# Fitting a nanobody to a hydroxymyristoyl-ACP dehydratase

Greasy side chains and bare backbone ask different things of a binder. The first need nonpolar partners of matching shape, while the second needs hydrogen bonds to replace those it makes with water. This site on a Bacteroidales hydroxymyristoyl-ACP dehydratase presents both, and a nanobody has to satisfy them together.

The structures here, and every gain or loss in binding, are computational estimates rather than measurements.

Target, possibly one domain of the protein: MDNIVDLIPQRAPIIMVDEFMGMEGNHSKTRLLVKEENIFVNDGLLTECGLIEHIAQSAAARVGFIFKHKNLPIPIGYIGAVNDFILLSNPKKGDLIVTDIEIITEVLNITLIQAHCYVENELVASSKMKIFLETNEA

Starting nanobody: QVQLQESGGGLVQAGGSLRLSCAASGNISSFLFIGWYRQAPGKEREFVAGILGSGTYYADSVKGRFTISRDNAKNTVYLQMNSLKPEDTAVYYCAATKAGAWYMYWGQGTQVTVSS

Folding the sequences together gives this model.
């Protein structure tokens, strides 16, 4: 099991993924235990900003996993767009979020993903994101 | 391309104070997170203090002694370091990230040396 800091560039205190749980086909899963001290938690609830960051880092973890296991440098990426973000309920302290990232389309350096976030197997949020990967100079 | 430049490091006796500055080439109000990390010789880089939105955050080892602040008009973040101890000796790095960015911007670092 890979340590999350080997897959994504973020460091404490802004790490928003505890574990990359693996991938199968176009899907990958991550999890995050919502802790009271998490800097994205306000009044015991994870903010929308924190959830969006969690999704972005979940997508980054998938790419990090792929490149690390190919023994290639992990590419730089960023969110170009967040679309269709739906928040059904705010995760609260003590909740374990399990997030599914599905790759919808990959064209050149652009990846469109669909994210579904669950607490106790109930959907709490979903979003699509466009991710841009940059290559380091040769 | 965002560039971060630290200044204000130096040699100071234990119990003294220093103020570090981090000047950004871009608009610092656009960052999700901006803060300070440090790395002593032979140790891992560790979080010191940071700003997320309107909130400020500190490592336990510096709470009550260090204060982070920013001046958006000057595109600058400050770290006021009081009651310095020899164990605060390290290279101090300014770091920032934007929301959803899969990259952290790092400065070149500034040396702080606290003599006993």
């Amino acid at each position: 099991m890979d340590n999350i800091v080997d897959l994504i560039p973020q460091r404490a205190p802004i790490i928003m993924v505890d574990e990359f749980m693996g991938m199968e086909g176009n899907h990958s899963k991550t999890r995050l235990l919502v802790k009271e001290e998490n800097i994205f938690v306000n009044d015991g609830l994870l903010t929308e900003c924190g959830l969006i960051e969690h999704i972005a880092q979940s997508a980054a973890a998938r790419v990090g996993f792929i490149f690390k296991h190919k023994n290639l440098p992990i590419p730089i990426g960023y969110i170009g767009a967040v679309n269709d973000f739906i928040l059904l309920s705010n995760p609260k302290k003590g909740d374990l979020i399990v997030t599914d990232i599905e790759i919808i389309t990959e064209v050149l350096n652009i990846t469109l993903i669909q994210a579904h976030c669950y607490v106790e197997n109930e959907l709490v949020a979903s979003s699509k994101m466009k991710i841009f990967l940059e290559t380091n100079e040769a | 391309q965002v560039q971060l430049q630290e200044s204000g490091g130096g040699l100071v006796q234990a119990g003294g104070s220093l103020r570090l500055s981090c000047a950004a080439s871009g608009n610092i109000s656009s960052f999700l997170f901006i803060g300070w990390y440090r790395q002593a010789p032979g140790k891992e880089r560790e979080f010191v203090a940071g700003i997320l939105g309107s909130g400020t955050y500190y490592a336990d080892s510096v709470k009550g002694r260090f204060t982070i602040s920013r001046d958006n008009a000057k595109n600058t973040v400050y770290l006021q370091m009081n009651s310095l101890k020899p164990e605060d000796t390290a290279v101090y790095y300014c770091a920032a990230t934007k929301a959803g960015a899969w990259y952290m911007y790092w400065g070149q670092g500034t040396q702080v040396t606290v003599s006993s």

Residues are numbered sequentially along each chain, not by an antibody scheme. The nanobody's CDR1, CDR2 and framework meet target loops around P13, I14, I39 and F40, while CDR3 reaches the helix and strand residues near A60 and G77. Each round tests a substitution in the working design, the best sequence so far.

## Round 1: F33→Y

Introduced into the starting nanobody, F33→Y produces a predicted loss in binding. F33, in CDR1, rests against target P13 and I14. The variant cannot be placed reliably, so its contacts are unknown, but the added hydroxyl may be hard to accommodate against these nonpolar side chains.

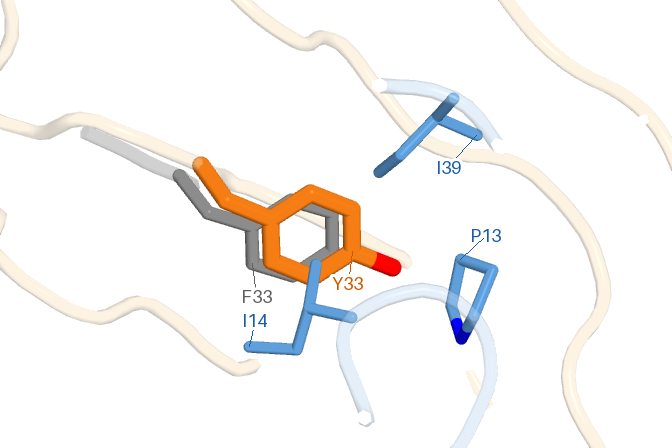
F33→Y near target P13, I14 and I39, with the old side chain gray, the new one orange and target residues blue. These views use one predicted model apiece and draw its polar contacts as dashes; the text follows the consensus of the predictions, so the two can differ.

## Round 2: L52→P

The modelled interaction of the L52→P variant loses strength against the working design. L52, in CDR2, covers target I39 and F40, and no dependable binding geometry emerges with proline. Its shorter reach and constrained backbone could both disturb that fit.

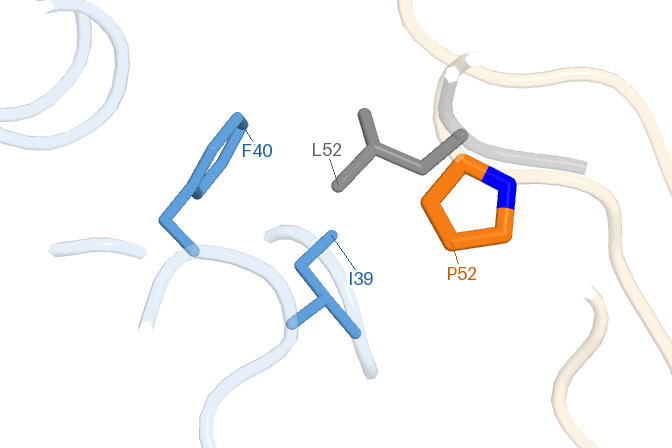
L52→P beside target I39 and F40.

## Round 3: T97→L

Relative to the working design, T97→L is predicted to bind worse. T97, in CDR3, touches target I14. Leucine might seem a natural partner for isoleucine, but the variant's placement is uncertain. Perhaps there is too little room for the longer side chain.

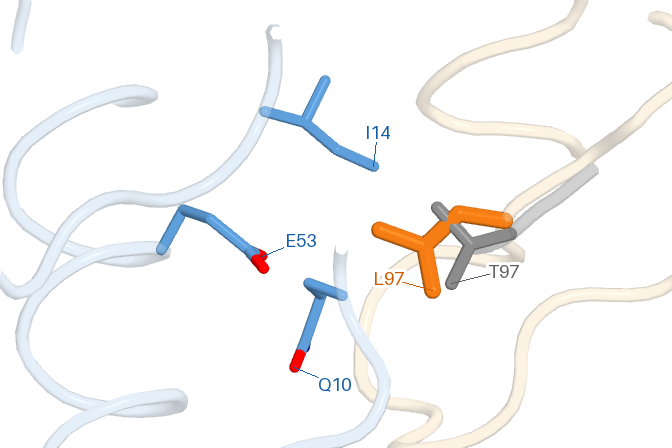
T97→L with target Q10, I14 and E53.

## Round 4: M104→Q

In the M104→Q variant, the computed interaction is weakened. M104, in CDR3, lies against target Q10 and I14, whereas the variant finds no convincing arrangement. Glutamine is similar in length, which suggests that its polar amide is a poor replacement for methionine's greasy tip.

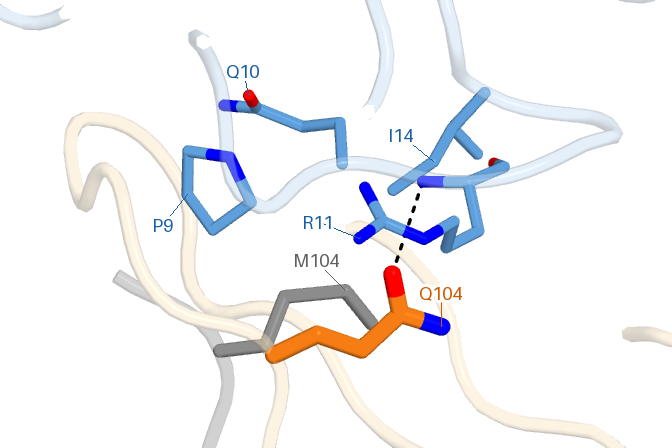
M104→Q with target P9, Q10, R11 and I14.

## Round 5: W102→F

W102→F produces a predicted gain in binding. At this CDR3 position, tryptophan contacts target P9, A60, V63, G77 and L133. Phenylalanine keeps A60, G77 and L133, along with the backbone-to-backbone hydrogen bond to G77, and trades P9 and V63 for A59, I79 and I131.

The smaller ring seems to settle better into the nonpolar pocket between helix and strands. F102 joins the working design.

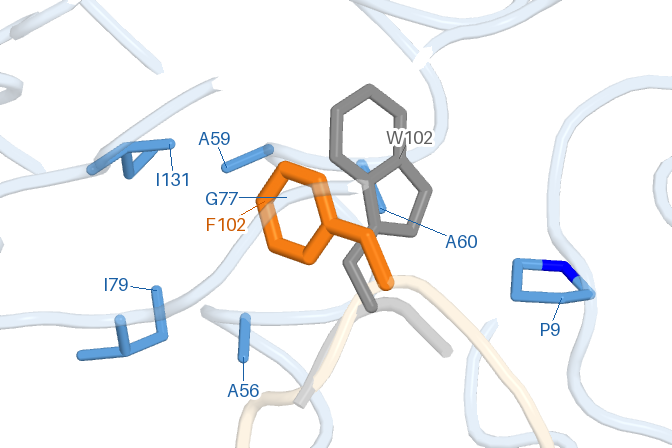
W102→F among target P9, A56, A59, A60, G77, I79 and I131.

## Round 6: L52→P

With F102 now in place, the L52→P variant loses a great deal of predicted strength against the working design. Leucine's contacts with target I39 and F40 again give way to an uncertain model. The improved CDR3 apparently cannot make up for a proline in CDR2.

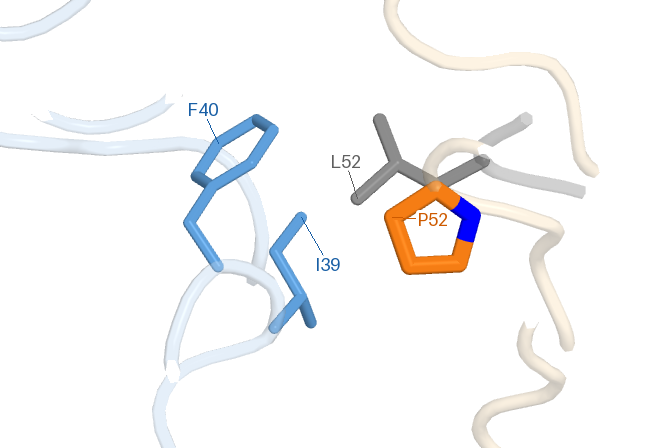
L52→P in the F102 design, beside target I39 and F40.

## Round 7: F33→I

Relative to the working design, F33→I is expected to bind far worse. Isoleucine stays nonpolar, yet yields no trustworthy complex. Greasiness alone seems insufficient: target P13 and I14 may need the reach and flat face of the phenyl ring.

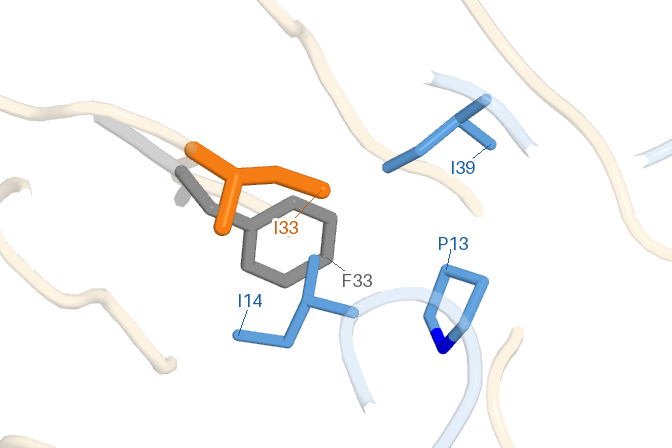
F33→I near target P13, I14 and I39.

## Round 8: F33→E

In the F33→E variant, the modelled interaction is greatly weakened. The ring that covered target P13 and I14 becomes a carboxylate, and the binding mode is unresolved. Burying a charge there would probably mean shedding water with little in return.

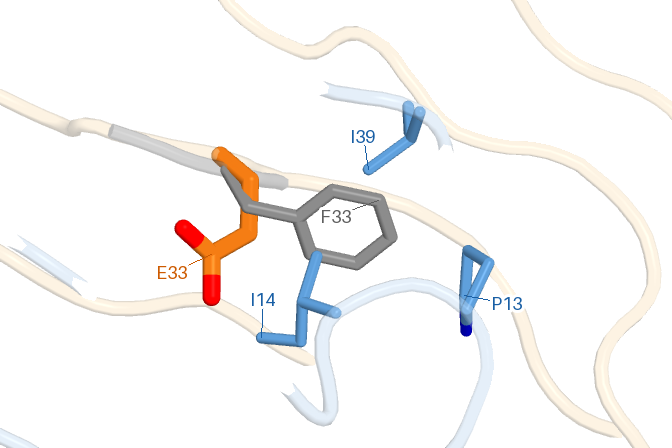
F33→E, laid onto the earlier design's pose, near target P13, I14 and I39.

## Round 9: F33→K

Introduced into the working design, F33→K produces a large predicted loss, again without a reliable placement. Either charge fares badly in place of the ring against target P13 and I14. Together with tyrosine and isoleucine, this suggests that both shape and nonpolar character matter here.

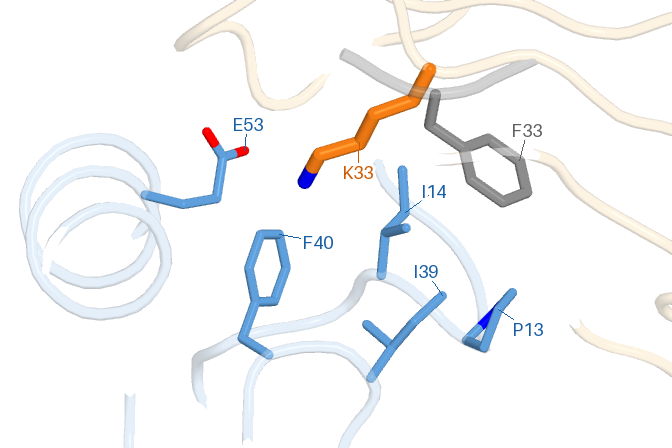
F33→K, laid onto the earlier design's pose, with target P13, I14, I39, F40 and E53.

## Round 10: Y103→W

The computed interaction of the Y103→W variant loses strength against the working design. Y103, in CDR3, leans on target I76. Tryptophan keeps that contact and extends to G77 and Y78, so the contacts do not explain the loss. Touching more of the target is no guarantee of improvement.

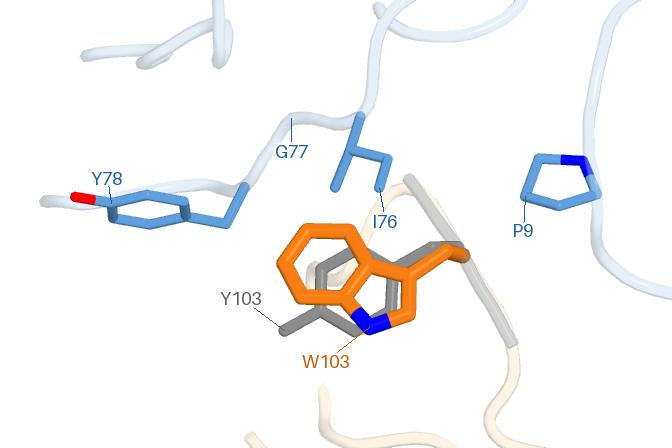
Y103→W with target P9, I76, G77 and Y78.

## Round 11: Y57→V

Relative to the working design, Y57→V is predicted to bind worse. Y57, in CDR2, meets target I39, while valine makes no lasting contact with the target. It is probably too short to span the gap.

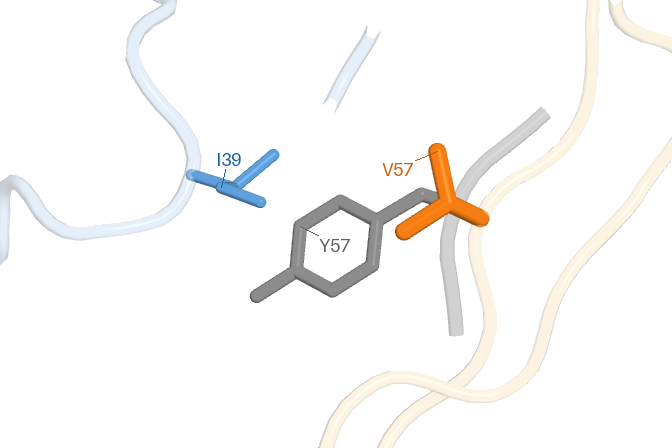
Y57→V beside target I39.

## Round 12: Y103→R

In the Y103→R variant, the predicted interaction is strengthened. Arginine touches target I76 just as tyrosine did, and no new hydrogen bond or salt bridge appears to account for the gain. One possibility is that its flexible stem suits I76 better than either aromatic ring, leaving the charged tip in water. R103 is carried forward alongside F102.

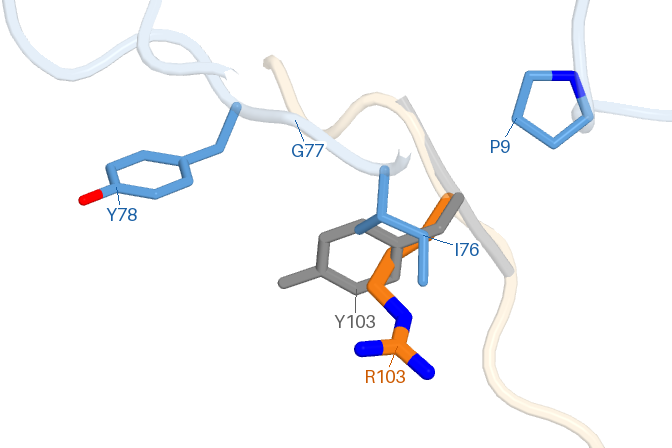
Y103→R with target P9, I76, G77 and Y78.

## Round 13: Y57→D

Y57→D produces a large loss in predicted binding. Tyrosine's contact with target I39 is replaced by a model too uncertain to read. Aspartate is short, like valine, and also brings a charge toward a nonpolar partner, which may explain the steeper drop.

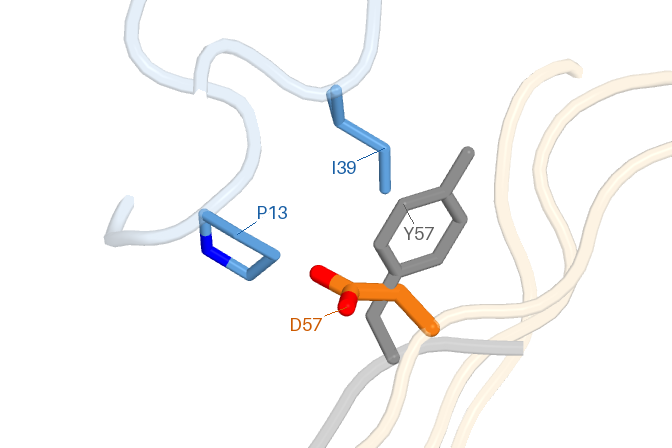
Y57→D near target P13 and I39.

## Round 14: L32→Y

The modelled interaction of the L32→Y variant falls far below that of the working design. L32, in CDR1, sits against target F40 and E53. Tyrosine retains both and adds a hydrogen bond to E53.

Elsewhere, however, binder T97 loses target I14, binder G100 loses its backbone hydrogen bond to E53, and binder F102 loses L133. The bulkier ring seems to win its local bond at the cost of unsettling CDR3.

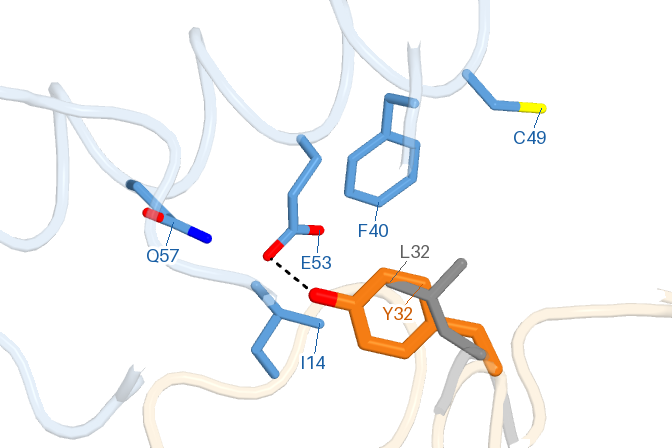
L32→Y with target I14, F40, C49, E53 and Q57.

## Round 15: F102→R

Relative to the working design, F102→R is expected to bind far worse. Arginine preserves the contacts with target A60 and G77, including the backbone hydrogen bond, but gives up A59, I79, I131 and L133. All three residues tried here make that bond, so the differences likely come from how the side chain fills the pocket, where a charge would be unwelcome.

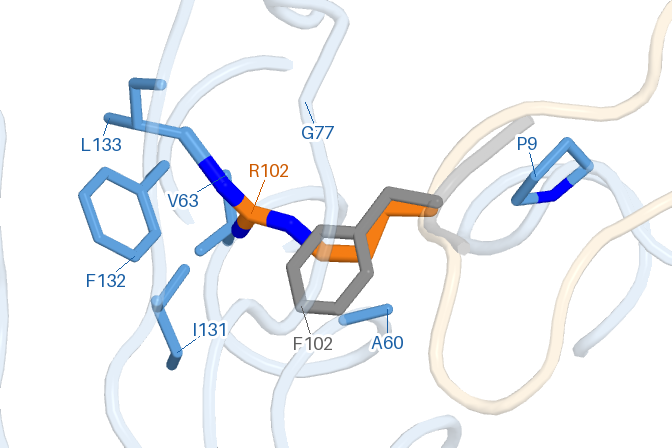
F102→R among target P9, A60, V63, G77, I131, F132 and L133.

## Round 16: A99→L

In the A99→L variant, the computed interaction is greatly strengthened. A99, in CDR3, only grazes target E53. Leucine nestles against both I52 and E53, apparently filling space that alanine left empty and covering nonpolar surface on the helix. L99 enters the working design.

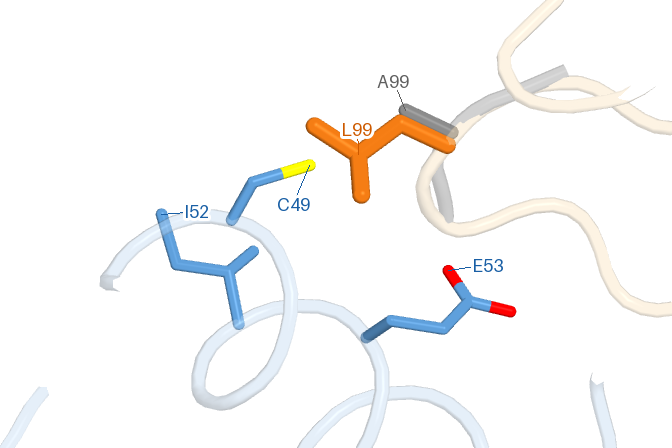
A99→L beside target C49, I52 and E53.

## What this target wants

The best design combines A99→L, W102→F and Y103→R, all in CDR3. It is predicted to bind far better than the start, with a confidently modelled interface.

Final nanobody: QVQLQESGGGLVQAGGSLRLSCAASGNISSFLFIGWYRQAPGKEREFVAGILGSGTYYADSVKGRFTISRDNAKNTVYLQMNSLKPEDTAVYYCAATKLGAFRMYWGQGTQVTVSS

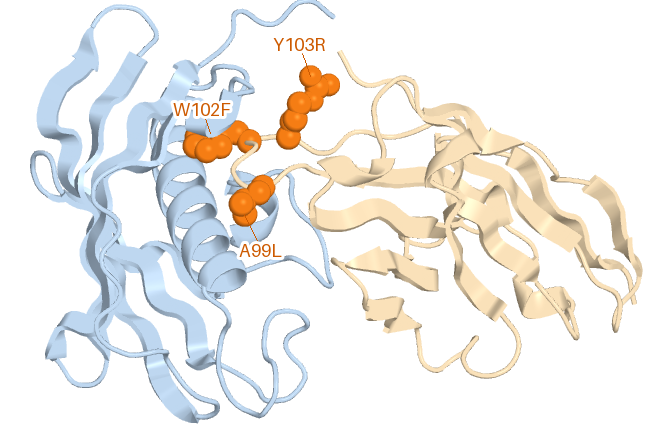
The final complex, with the target pale blue, the nanobody pale orange and the side chains that differ from the start as orange spheres.

The predictions favor nonpolar side chains sized to their spaces. In CDR3, that means phenylalanine at 102 for the pocket lined by target A59, A60, I79, I131 and L133, and leucine at 99 against target I52 and E53. Arginine is preferred at 103, for reasons that remain unclear.

Over the target's loops, they favor keeping binder F33 on P13 and I14, L32 on F40, L52 on I39 and F40, and the long Y57 on I39. Binder T97 and M104 also do better beside target I14 than the replacements tried.

Hydrogen bonds involving backbone complete the modelled interface: binder Y37 to target A12, G100 to E53 and I79, A101 to Q10, and F102 to G77. Binder F47 adds contact with target P13, though neither it nor Y37, G100 or A101 was varied.

The predictions disfavor charge at binder positions 33, 57 and 102, added polarity at 33 and 104, proline at 52, short side chains at 57, and the bulkier residues tried at 32, 97 and 103. A new contact appears worthwhile only if the rest of the interface stays seated.